Editing a minibinder against a fungal glutathione S-transferase-like protein

A tyrosine on one of the target's helices stood out in the binding site, surrounded by side chains from the binder's strands and hydrogen-bonded to their backbone. The target was the glutathione S-transferase UstS-like C-terminal domain-containing protein of Tulosesus angulatus, and the design was a 65-residue minibinder. Every structure and binding outcome here was computed, and none was measured.

Target sequence: MLIVKYLDQAYPDTPRLIAPGKEMLLATLHALVLANMSAPLYAPIASRIVSAMDEDSATVYLGRVERVIGTSIEEFLSTSGEEDKYWEKAKNGFGVVDSCIRKAALAQWGGRVNEHQPYLAGEELSYADLIVVAPLRWAQKALGENHERWKQIAAWNGGRWGRMCDGMKQYLETHSQQ

Starting binder: MSDYKAVRAYELKDGAKILVYENDDPDDPFPPAMIGLKFGDNTPYFVPFFDPEDAIKLAEALAKR

Predicted structure:
Amino acid sequence: MLIVKYLDQAYPDTPRLIAPGKEMLLATLHALVLANMSAPLYAPIASRIVSAMDEDSATVYLGRVERVIGTSIEEFLSTSGEEDKYWEKAKNGFGVVDSCIRKAALAQWGGRVNEHQPYLAGEELSYADLIVVAPLRWAQKALGENHERWKQIAAWNGGRWGRMCDGMKQYLETHSQQ
Amino acid sequence: MSDYKAVRAYELKDGAKILVYENDDPDDPFPPAMIGLKFGDNTPYFVPFFDPEDAIKLAEALAKR
């Protein structure tokens, strides 16, 4: 539900005069990720998030999720054929995003990254990484790192998504006082 | 919209700002957090996060870069 609202707000009504290359690329990437990663992930992930919430917190979202999936959450998660349709859409959408990332890297650097940094812009973390990582972290936390479905996602597209999440661990797991 | 409150604001080297919002609405608590990228006075671009700690830590990491 809320993800759909943000798709409608991806482009402001008023033209921007800021250096358009960087902002337009980020807005385009955001729209690409929402349509191809966040949208197909919504039903499988939101169903698990709602199922893990305490009953008082879940009430509003239960109705929203069940309207999207057309069944009860219990039926959706227990009926492999229905959930698998969303996972196939997600796999295809992730492939689209991966293809765009690979083409951009080839155009910029000939497709090489010697230090194997997991960042989209090369060796440095950027806002583009946060755009892509957000839906990955939704999936990882809702499924669990040891869940077979997460392991499949992490391995898709040559392991790109697993590497991106692993690259974020240095920021998520440490409280270094430097 | 829900009761999103800015809990962090970071300036990037190029003049953009990263804003982290947390959701304070107990009746509509999802998503729990969002990151926005703001250029000048323009409306932030929002990225929803399931875990507010993820949003804060990643925004902070980006700002320190």

That tyrosine, target Tyr127, met the binder's third and fourth strands. A binder loop reached target Tyr61 and Arg64, while the binder's helix lay against target Tyr171 and Leu172. Each step edited the running best, initially the starting binder.

In step 1, Phe30→Asp + Phe46→Asp + Arg65→Gln, the predicted interaction with the target suffered. Loop residue 30 exchanged aromatic packing against target Ile49, Tyr61 and Trp138 for a salt bridge to target Arg64. Strand residue 46 lost its backbone hydrogen bond to target His30, and terminal residue 65 lost its salt bridge to target Glu124. The binder also moved, and no single edit could be blamed.

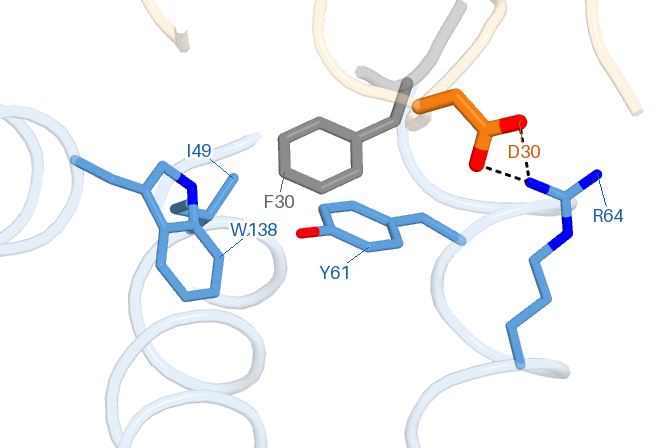
Phe30→Asp near target Ile49, Tyr61, Arg64 and Trp138, with the old side chain gray, the new one orange and target residues blue. Throughout, dashed lines are the polar contacts of just the one model drawn; the text follows the consensus of the predictions, so the two can differ.

Step 2, Pro48→Met, was predicted to make the binder less potent. This fourth-strand position kept its backbone hydrogen bond to target Trp138 and added packing against it, so the local contacts did not explain the decline. Farther away, binder Asp28 lost a hydrogen bond to target Tyr61.

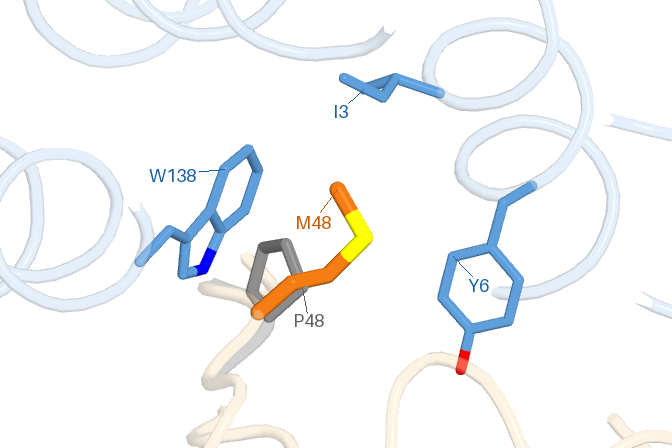
Pro48→Met with target Ile3, Tyr6 and Trp138.

For step 3, Asp54→Met, the computed binding outlook was strongly negative. The aspartate, on the binder's helix, had formed a salt bridge with target Arg137 and touched target Leu172. The variant could not be placed on the target with confidence. Methionine cannot balance an arginine's charge, which suggests that the ion pair was an anchor.

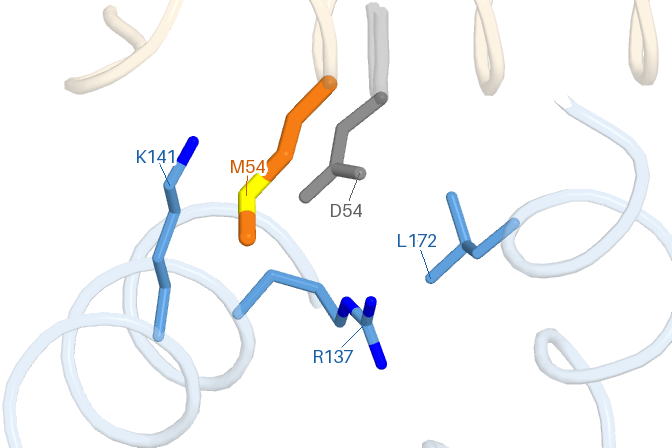
Asp54→Met with target Arg137, Lys141 and Leu172.

After step 4, Pro29→Ser + Phe49→His + Leu62→Val, the binder was expected to hold the target more loosely than the running best. Loop residue 29 traded packing against target Tyr61 for hydrogen bonding, and strand residue 49 still touched target Ala134. On the helix, the shorter Val62 met target Leu130 but no longer reached Tyr127. Poorer nonpolar packing may have mattered, though the edits were not separated.

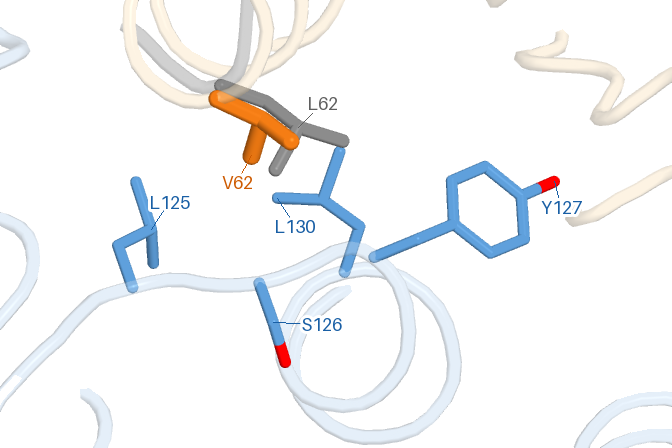
Leu62→Val with target Leu125, Ser126, Tyr127 and Leu130.

Step 5, Tyr45→Ile, made the design bind better in the prediction. On the fourth strand, the tyrosine had rested against target Ala27. Isoleucine reached target Leu26, Ala27, His30 and Tyr127 while keeping the backbone hydrogen bond to Tyr127. A branched aliphatic side chain suits a strand and apparently fitted this surface better than a flat ring. This variant became the running best.

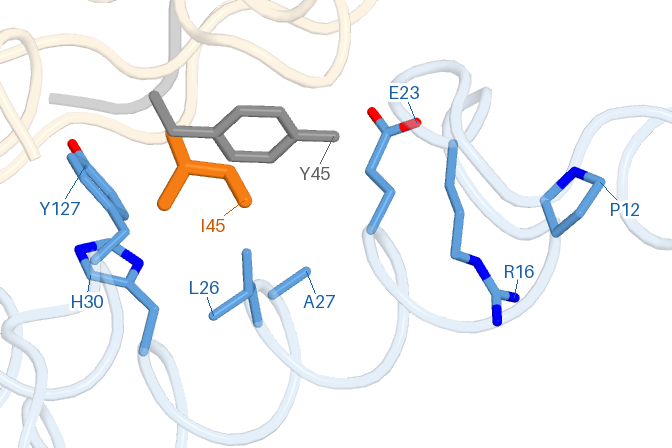
Tyr45→Ile with target Glu23, Leu26, Ala27, His30 and Tyr127.

For step 6, Phe30→Asp + Arg65→Gln, the predicted outcome was a loss of affinity. Binder Asp30 paired with target Arg64 but gave up packing against target Ile49, Met53 and Tyr61. Binder Asp28 lost its own bridge to that arginine, so the new pair seemed merely to replace an old one. Binder Gln65 also forfeited the bridge to target Glu124.

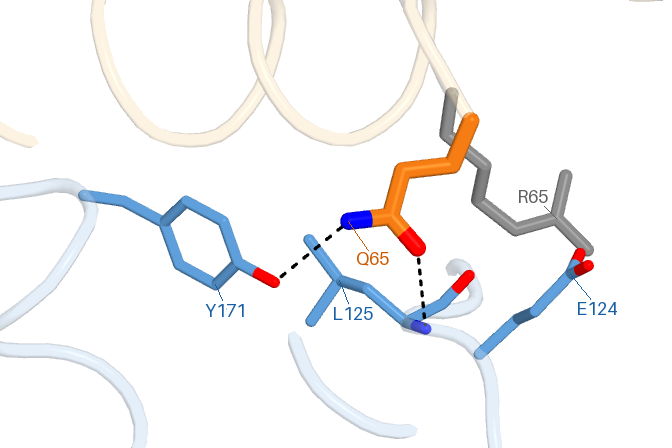
Arg65→Gln with target Glu124, Leu125 and Tyr171.

With step 7, Pro31→Ser, the modelled interaction weakened. The loop proline had lain against target Trp138, whereas serine found no lasting partner, and binder Pro48 lost its backbone hydrogen bond to the same tryptophan. Proline probably supplied both a nonpolar surface and a stiffer loop.

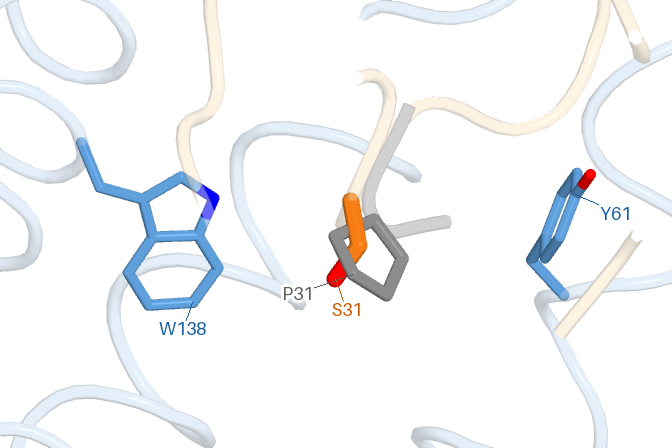
Pro31→Ser with target Tyr61 and Trp138.

Step 8, Asp27→His + Pro44→Glu + Lys57→Arg, left predicted potency about equal to that of the running best. In the binder's loops, residue 27 still only grazed target Val60 and residue 44 remained without a steady partner. Helix residue 57 gained contact with target Tyr171 but lost a hydrogen bond to the backbone of target Leu172. The variant was not kept.

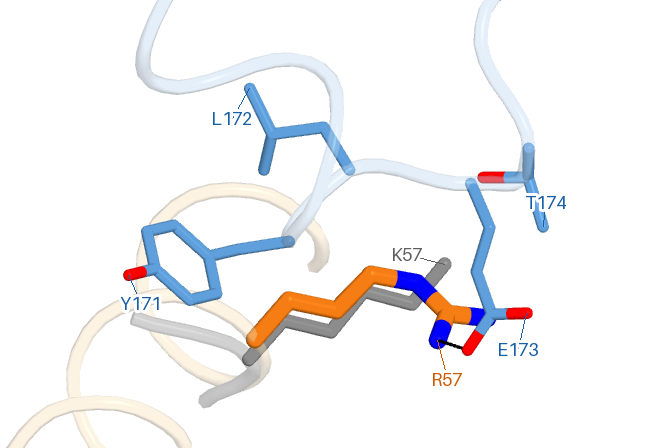
Lys57→Arg with target Tyr171, Leu172, Glu173 and Thr174.

For step 9, Asp27→His + Phe46→Asp + Arg65→Gln, the computed binding outlook was positive. Binder His27 stayed peripheral, Asp46 kept the backbone hydrogen bond to target His30, and Gln65 held target Leu125 while releasing Glu124. These contacts offered little explanation, but binder Phe30 and Pro32 both gained packing against target Trp138, which may have helped. All three edits were carried forward, with none individually credited.

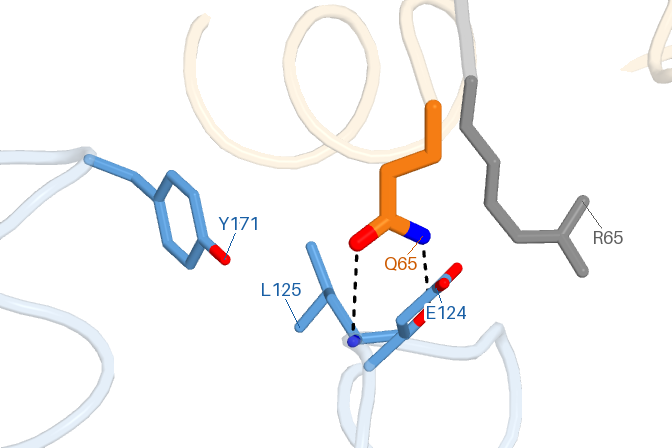
Arg65→Gln beside target Glu124, Leu125 and Tyr171.

After step 10, Ile45→Val, the binder's predicted hold was looser than that of the running best. Valine retained the isoleucine's partners and added target Ile131, so its contacts did not account for the result. The smaller side chain may have filled the space less well. Elsewhere, the binder's loop lost some packing against target Ile49, Met53 and Trp138.

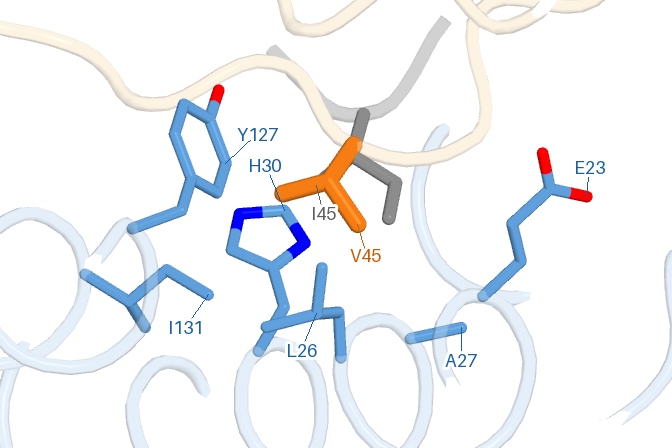
Ile45→Val with target Leu26, Ala27, His30, Tyr127 and Ile131.

Step 11, Phe30→Asp + Pro48→Phe, made the modelled design bind worse. Binder Asp30 again traded broad packing for a bridge to target Arg64, and Phe48 lacked the proline's backbone hydrogen bond to target Trp138. The binder shifted, and its Pro31 and Pro32 also left the tryptophan. Withdrawal from this aromatic patch was a plausible cause.

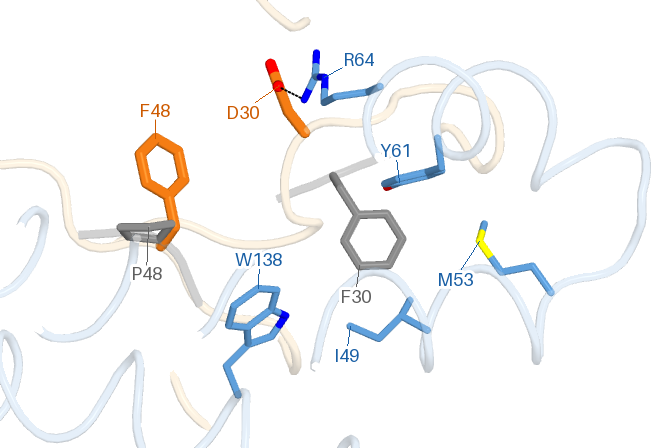
Phe30→Asp + Pro48→Phe with target Ile49, Met53, Tyr61, Arg64 and Trp138.

For step 12, Lys57→Arg, the prediction was essentially no change in affinity. As before, arginine lost the hydrogen bond to the backbone of target Leu172 and lay against both that residue and Tyr171. The exchange appeared even, and lysine stayed.

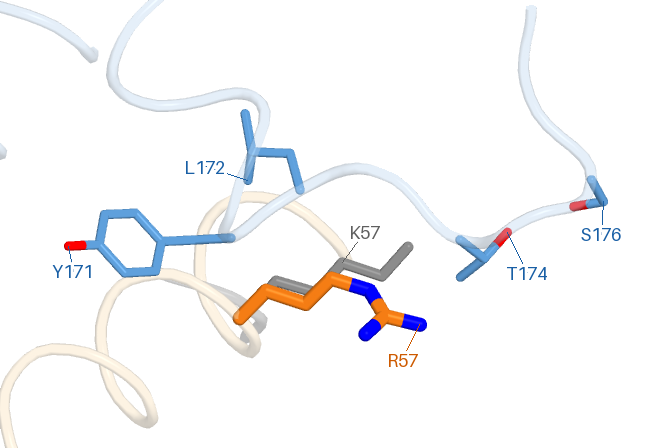
Lys57→Arg with target Tyr171, Leu172, Thr174 and Ser176.

In step 13, Ala9→Ile, the computed interaction was largely unaffected. Neither side chain at this first-strand position made lasting contact with the target, so the added bulk presumably had nothing to grip. Alanine was retained.

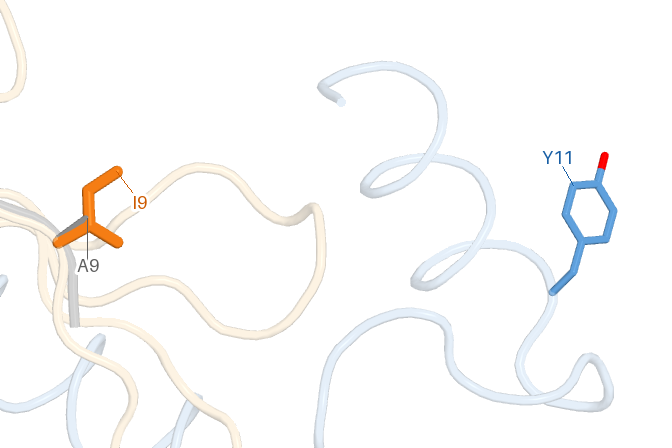
Ala9→Ile with target Tyr11.

Step 14, Ile18→Leu + Pro48→Phe, was predicted to render the binder more potent. On the second strand, leucine reached target Tyr127, where isoleucine had made no steady contact. Binder Phe48 this time preserved the backbone hydrogen bond to target Trp138. The binder settled differently, bringing its Phe50 against target Ile45 and drawing its residues 30 to 32 off Trp138, so those loop contacts were evidently dispensable in this arrangement. The new tyrosine contact may have helped, but neither edit was tried alone. Both entered the running best.

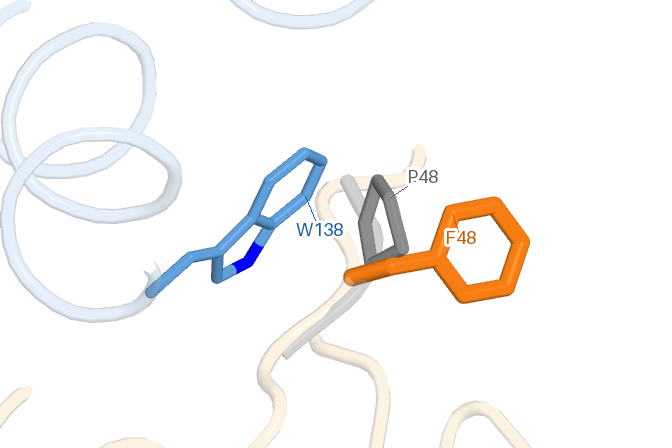
Pro48→Phe with target Trp138.

After step 15, Ala61→Val, the binder was expected to hold on about as tightly as the running best. This helix position kept its contact with target Tyr171 and added target Leu125, while binder Gln65 lost its packing against that leucine. Gain and loss may have cancelled, and the edit was dropped.

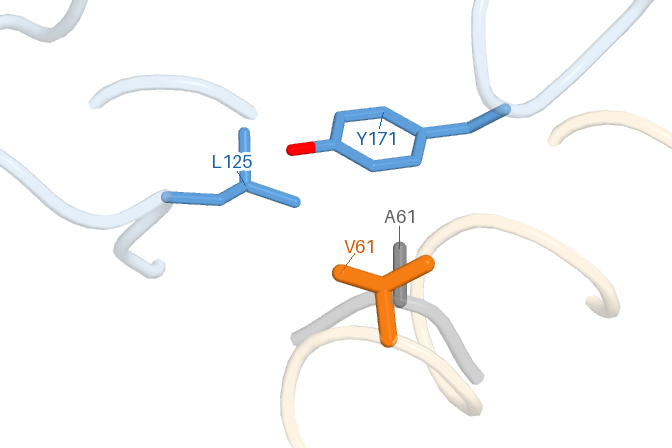
Ala61→Val with target Leu125 and Tyr171.

For step 16, Phe30→Asp, predicted affinity was about unchanged. The ring, by now touching only target Ile49 and Tyr61, gave way to a salt bridge with target Arg64, which binder Asp28 again relinquished. Binder Pro29 came against target Val60, Tyr61 and Arg64, perhaps compensating. The earlier losses involving Asp30 may therefore have depended on the accompanying edits or on the loop's earlier position. Phenylalanine stayed.

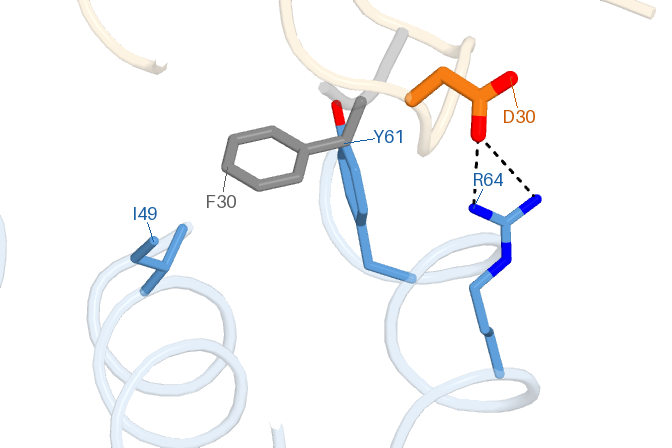
Phe30→Asp with target Ile49, Tyr61 and Arg64.

The overall best was the design from step 14, carrying Ile18→Leu + Asp27→His + Tyr45→Ile + Phe46→Asp + Pro48→Phe + Arg65→Gln. It was predicted to bind far better than the start, with a confidently modelled interface.

Final binder: MSDYKAVRAYELKDGAKLLVYENDDPHDPFPPAMIGLKFGDNTPIDVFFFDPEDAIKLAEALAKQ

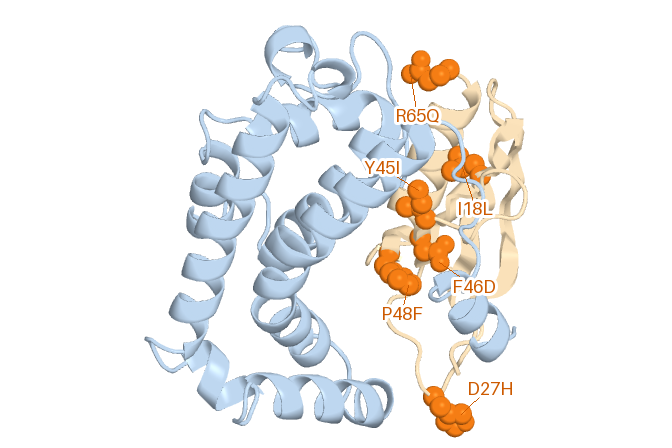
The final complex, with the target pale blue, the binder pale orange and side chains that differ from the start as orange spheres.

The predictions favored a binder that surrounded target Tyr127 with aliphatic side chains, here binder Leu18, Ile35, Leu37, Ile45, Val47 and Leu62. The clearest preference was at binder position 45, where isoleucine surpassed both tyrosine and valine. The fourth strand's backbone hydrogen bonds to target His30, Tyr127 and Trp138 persisted through every improvement. In the best design, binder Phe50 lay against target Trp138 and binder Leu58 covered the nonpolar patch around target Met168 and Leu172, although neither was varied.

The predictions also favored an acidic side chain at binder position 54, opposite target Arg137, and its replacement with methionine was the change most to be avoided. Serine for the binder's Pro31 and methionine at position 48 were disfavored too. Phenylalanine was the safer choice at binder position 30, with aspartate tolerated in one setting, while larger side chains at positions 9, 57 and 61 brought no predicted benefit.